Shaping a minibinder against a DUF86 domain-containing protein

The target is a DUF86 domain-containing protein from Burkholderiales, and the sequence used here may be one domain of it.

Target sequence: MTDKTPKLLVDALGAMDSIAEFLGGVSFVEYAANKMLRSAVERQFEILGEACTRLAKLESSWIQSVTHLKLAIDLRNRIIHGYDSVDDEIVYFTAKEDLEGLRADLSALLAQRG

The site is mostly helical, with hydrophobic side chains such as L75, I90 and F93 lying among the charged R78, D87, E89, E97 and D98. The binder is a 67-residue miniprotein that meets it mainly through its first helix, with further contacts from the second and third.

Starting binder sequence: PPGVGLLLAQLRFQPVDSEEEADRLREESRREVREVMAASSPEERERALARLRRIVERARRRRRRRQ

Predicted complex (target, then binder):
Amino acid sequence: MTDKTPKLLVDALGAMDSIAEFLGGVSFVEYAANKMLRSAVERQFEILGEACTRLAKLESSWIQSVTHLKLAIDLRNRIIHGYDSVDDEIVYFTAKEDLEGLRADLSALLAQRG
Amino acid sequence: PPGVGLLLAQLRFQPVDSEEEADRLREESRREVREVMAASSPEERERALARLRRIVERARRRRRRRQ
């Protein structure tokens, strides 16, 4: 039986690193005006949310215990199912303000497995 | 503590009674988001966040009463 959890943790952390890199120093006004940037960040939230979804299926208690895991899953679902209703404010501010705790918790979980 | 992204998700990811209500919630919350972005001190930022939290909580109470 192959434990997929470390790979999924790495995938989620990598997506969050990409989001931080893409949005370093970028204001909301600049973000909202740049379709290429919005598409790139949304893609990384899709990757993050898919990894988080699969992690939650493997470790169901993490929905409650991992900071903002459910938010990442819900946001991905809005991006892939909300055809033309993705809310740029939610994506931008989640990326800027609400990923630090998720990153810290997932980093700690990965370290425990190494 | 929840940041702006989580608060907006809690407010805007929920079904609403009407398109008019959705627009009203969006405009109210957008006003407070602008205040967060414009804040020049931690105190100003926290006051705007507190107002945003109250919008979210009021919307939650209305949804519970519809049950």

All structures and binding outcomes described here come from computation, not from measurement. Each step makes one or two replacements in the current lead, the best design so far, and is compared with it.

1. What does R45N do in the binder's third helix, where R45 forms a salt bridge with the target's E97? The variant ranks far worse, and the starting design remains the lead. No reliable binding pose emerges. Asparagine is shorter than arginine and uncharged, so the loss of the ion pair is the likely cause.

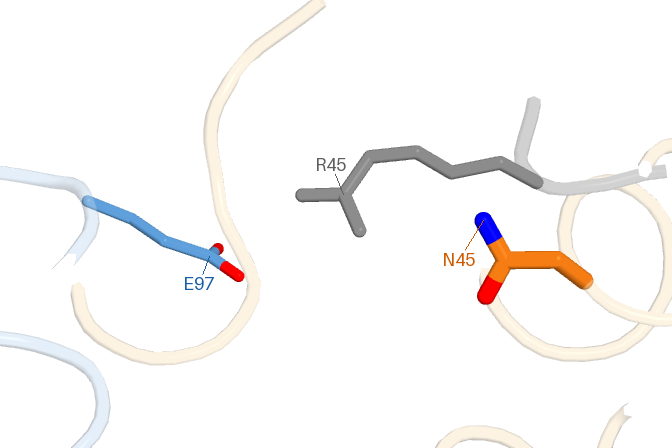
Close-up of R45N near E97, with the old side chain gray, the new one orange and the target's residues blue. The close-ups each come from a single predicted structure, whose polar contacts are dashed; the discussion ignores those that don't recur across predictions.

2. How does L8I fare in the first helix, where the binder's L8 rests against the target's E89 and I90? It ranks far worse and is dropped. The complex cannot be modelled with confidence. Isoleucine is as large and as hydrophobic as leucine but branches closer to the backbone, which suggests that shape matters here.

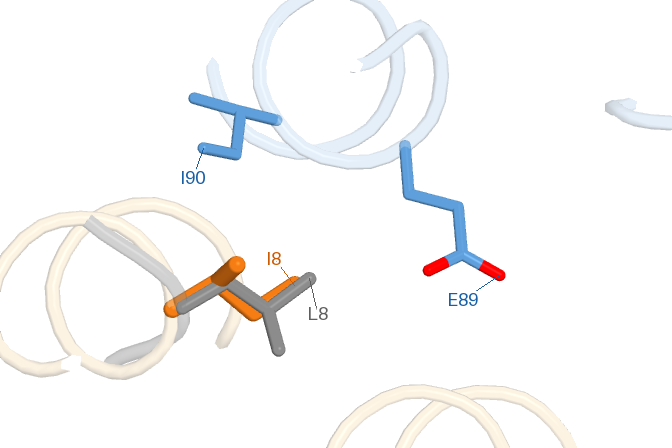
Close-up of L8I with the target's E89 and I90.

3. What happens when G5S and R12I are made together? In the first helix, the binder's G5 hydrogen-bonds through its backbone to the target's D98, while R12 forms salt bridges with D87 and E89 and leans on D87 and I90. The pair ranks far worse, leaving the lead unchanged. Its placement on the target is uncertain. Isoleucine cannot pair with acidic groups, and serine may crowd the approach to D98, but this step cannot separate those effects.

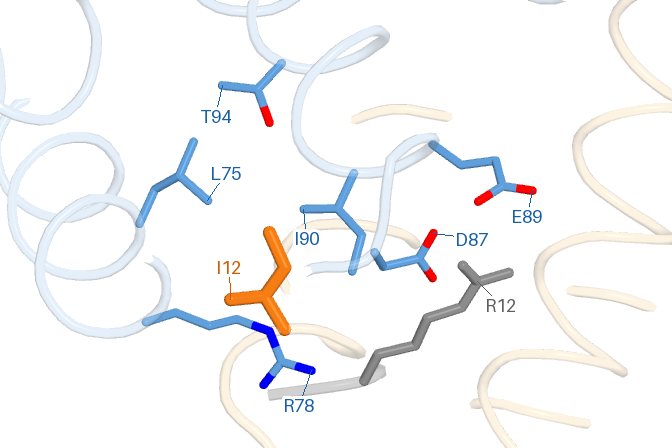
Close-up of R12I among the target's R78, D87, E89 and I90.

4. What comes of combining P2A with L8I? The binder's P2, in the opening loop, only grazes the target's D98, and L8 lies against E89 and I90. This design ranks far worse and is set aside. It has no dependable pose. Since L8I has the same effect alone, little can be learned about P2A.

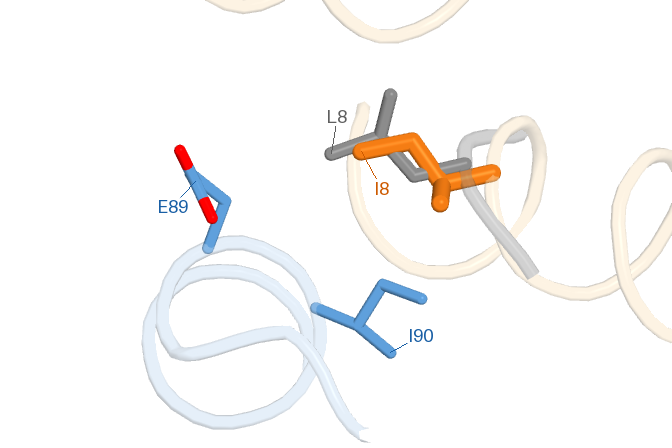
Close-up of L8I beside the target's E89 and I90.

5. How does the design respond to L8F, which puts an aromatic ring where the binder's leucine meets the target's E89 and I90? The result ranks far worse, so leucine stays. No convincing complex is predicted. The rigid, bulkier ring probably fits poorly in the space that leucine fills.

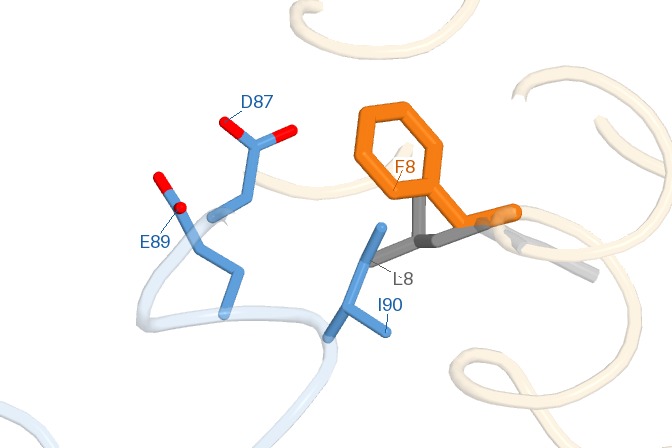
Close-up of L8F with the target's D87, E89 and I90.

6. What is the effect of G5M with L8R? The binder's G5 makes its backbone hydrogen bond to the target's D98, and L8 contacts E89 and I90. Together they rank far worse, and neither is kept. The binder finds no well-defined position. Methionine adds bulk where there was no side chain, and arginine brings charge next to the nonpolar I90; either could be responsible.

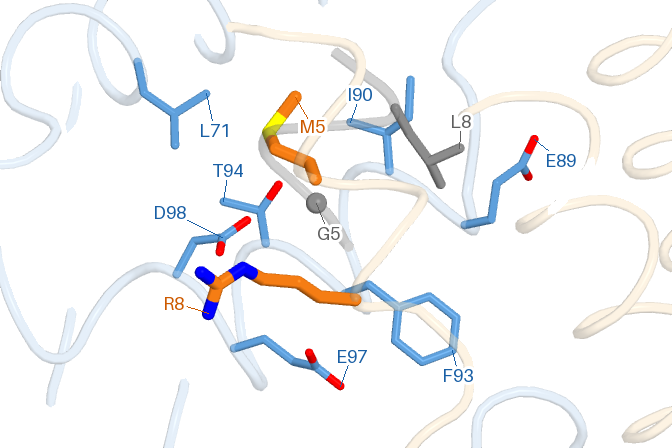
Close-up of G5M and L8R with target residues including E89, I90, E97 and D98.

7. Where do L8M and F13W take the design? The binder's L8 touches the target's E89 and I90, while F13, also in the first helix, nestles against D74, L75, R78 and I90 and makes a backbone hydrogen bond with R78. The variant ranks worse and is not carried forward. M8 keeps leucine's partners, perhaps because methionine is flexible enough to adapt, and W13 keeps phenylalanine's while also reaching L71. These contacts do not explain the decline, and neither replacement can be singled out.

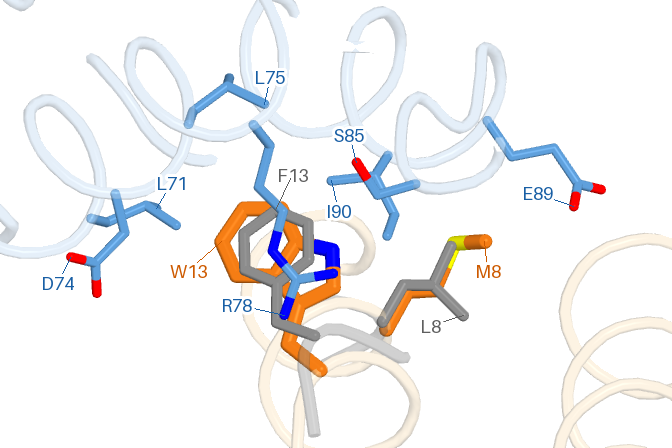
Close-up of F13W and L8M with target residues including L71, L75, R78, E89 and I90.

8. What does A9V change in the first helix, where the binder's alanine just brushes the target's L71 and I90? The design ranks worse, so alanine remains. V9 presses against L71, and elsewhere the binder's R30 now packs against E89. The added contact brings no benefit, possibly because valine is less suited to a helix or nudges this one out of position.

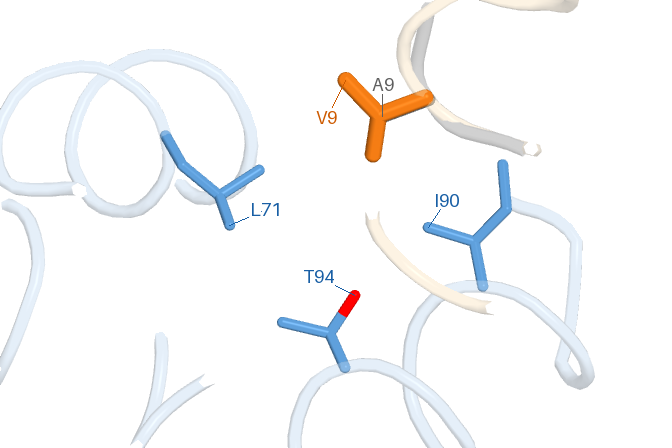
Close-up of A9V with the target's L71, I90 and T94.

9. How do L8D and R30K perform together? The binder's L8 sits on the target's E89 and I90, and R30, in the second helix, forms a salt bridge with E89. The combination ranks far worse and is discarded. No trustworthy pose results. Aspartate places a negative charge beside E89 and removes hydrophobic surface, so it is the likelier cause, though neither replacement is tested alone.

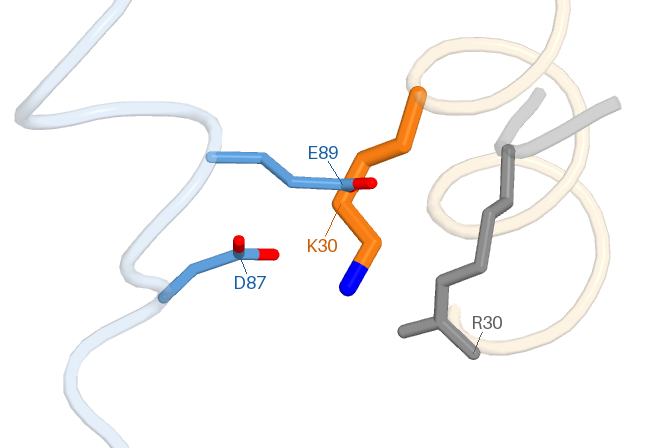
Close-up of R30K near the target's D87 and E89, with the variant laid onto the lead's pose.

10. What follows from G5P and R12P? The binder's G5 backbone bonds to the target's D98, and R12 pairs with D87 and E89 while touching I90. The outcome ranks far worse, and the starting design still leads. The predicted arrangement is unreliable. Proline lacks a backbone hydrogen-bond donor and tends to disrupt helices, and R12's charge is also gone, so there are several plausible causes.

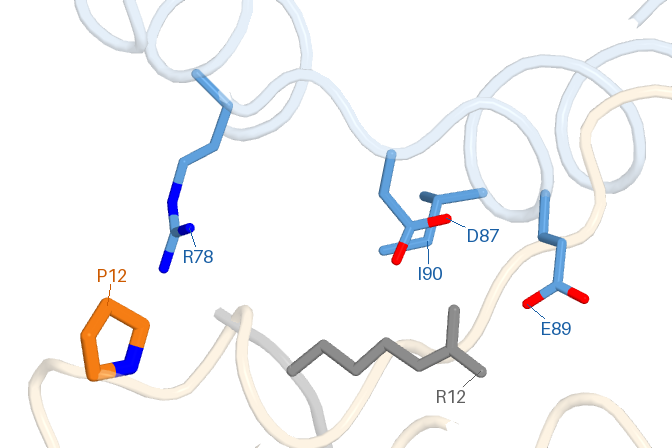
Close-up of R12P near the target's R78, D87, E89 and I90, with the variant overlaid on the lead's pose.

11. What does F13Y do to the binder's ring that packs against the target's D74, L75, R78 and I90, at a position with a backbone hydrogen bond to R78? This variant ranks better and becomes the current lead. Y13 retains the hydrogen bond and the packing with L75, R78 and I90, but no longer rests on D74. Its hydroxyl may suit the partly polar surroundings, although no new contact accounts for the gain.

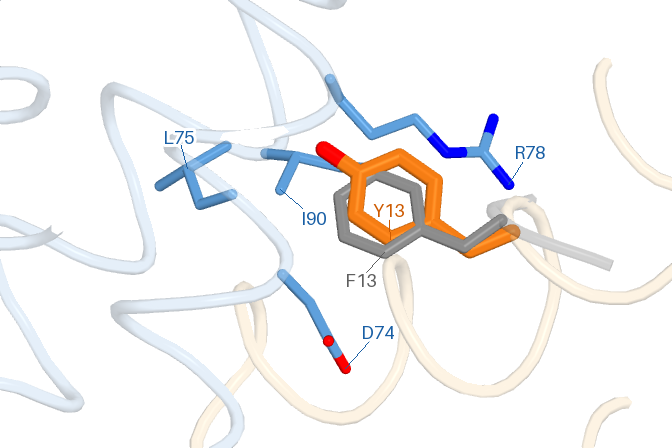
Close-up of F13Y with the target's D74, L75, R78 and I90.

12. How does the current lead respond to R12I with Y13F? The binder's R12 forms salt bridges with the target's D87 and E89 and touches I90; Y13 lies against L75, R78 and I90, with the backbone bond to R78. The variant ranks far worse, so R12 and Y13 stay. No credible pose is found. Because Y13F restores the original residue, this is simply the starting design with R12I, which points to the loss of arginine and probably its salt bridges.

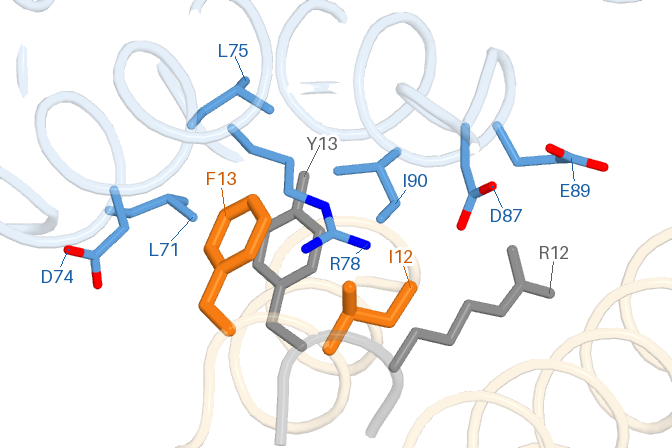
Close-up of Y13F and R12I with target residues including L75, R78, D87, E89 and I90.

13. What happens with L6V and R30K? The binder's L6, in the first helix, contacts the target's L71 and hydrogen-bonds through its backbone to D98, while R30 hardly reaches E89 in the current lead. The pair ranks better, and both replacements join Y13 in the new lead. V6 keeps the backbone bond and packs against H68 and D98 in place of L71, and K30 forms a salt bridge with E89. A closer fit near D98, the renewed ion pair, or both may explain the gain.

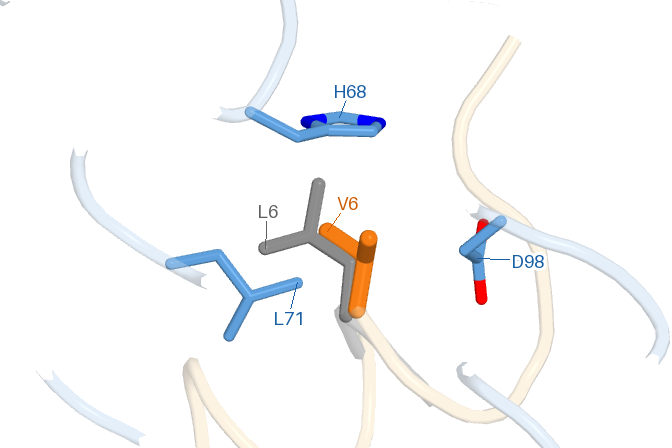
Close-up of L6V with the target's H68, L71 and D98.

14. What results from V6K together with Y13D? The binder's V6 touches the target's H68 and D98, and Y13 covers L75, R78 and I90; their backbones bond to D98 and R78, respectively. This design ranks far worse and is dropped. Its pose is unresolved. Although each new charge has an opposite charge nearby, both replacements give up hydrophobic packing, which may matter more. Their individual effects are unknown.

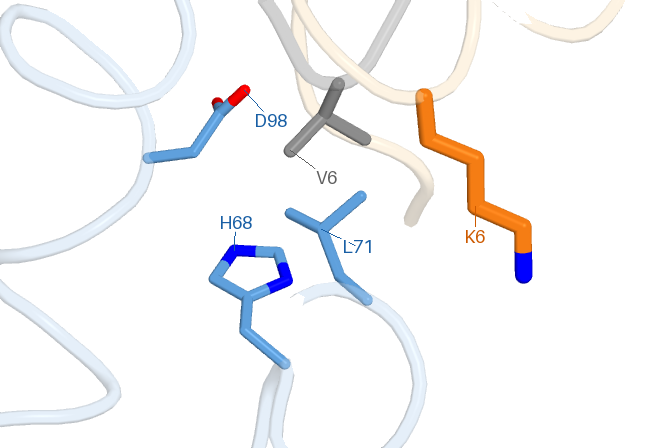
Close-up of V6K with the target's H68, L71 and D98.

15. How does L8R fare alone, with the binder's leucine still seated on the target's E89 and I90? It ranks far worse, and the current lead holds. The binder cannot be placed with confidence. Even with E89 nearby as a possible partner, a long charged side chain seems a poor substitute for leucine's snug nonpolar fit.

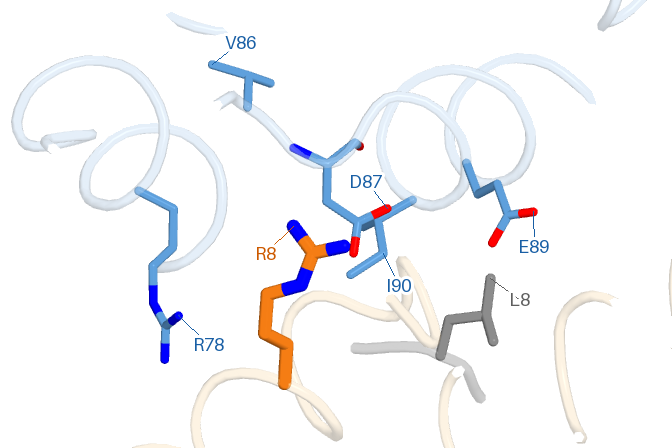
Close-up of L8R near the target's D87, E89 and I90, with the variant laid onto the lead's pose.

16. What do P2M and R45N do together? The binder's P2 skims the target's D98, and R45 forms its salt bridge with E97. The variant ranks worse, and neither replacement is kept. M2 makes only glancing contact with D98, while N45 has no stable partner on the target. The missing salt bridge is the likely cause, as in step 1. The drop is smaller here, perhaps because the improved interface compensates, though P2M could also play a part.

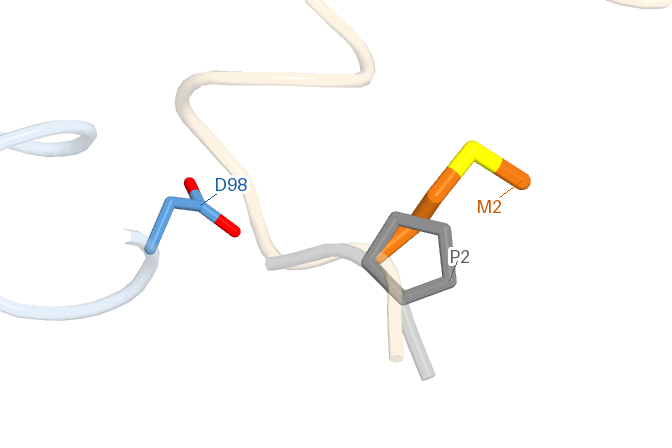
Close-up of P2M near the target's D98.

The best design overall is the lead from step 13, carrying L6V, F13Y and R30K. It ranks far better than the starting design, and its interface is predicted with confidence.

Final binder sequence: PPGVGVLLAQLRYQPVDSEEEADRLREESKREVREVMAASSPEERERALARLRRIVERARRRRRRRQ

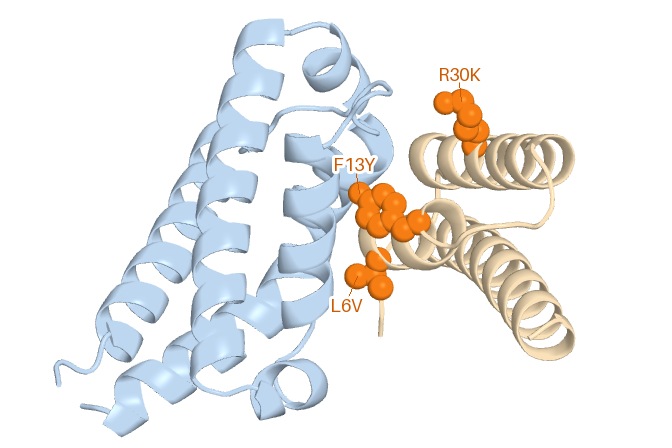
The whole final complex, with the target pale blue, the binder pale orange and the side chains that differ from the start shown as orange spheres.

For this target, the predictions favor a first helix with leucine at binder position 8 against E89 and I90, a small alanine at 9 against I90, and tyrosine at 13 against L75, R78 and I90. They also favor positive side chains facing the target's acidic residues: R12 at D87 and E89, and R45 at E97. K30 at E89 and V6 at H68 and D98 are favored as a pair.

Several other contacts complete the modelled interface. The backbones of the binder's G3, G5 and V6 bond to the target's D98, and that of V4 to E97. The binder's V4, V33 and M37 cover the target's F93, M37 also reaches F28, and R26 pairs with D87. Of these binder residues, G3, V4, R26, V33 and M37 are never varied, so their importance is untested.

The predictions argue against isoleucine, aromatic bulk or charge at position 8, valine at 9, and removing the positive charge at 12 or 45. Replacing G5, adding proline to the first helix, and putting charges at 6 and 13 also look unfavorable, though those changes appear only in pairs.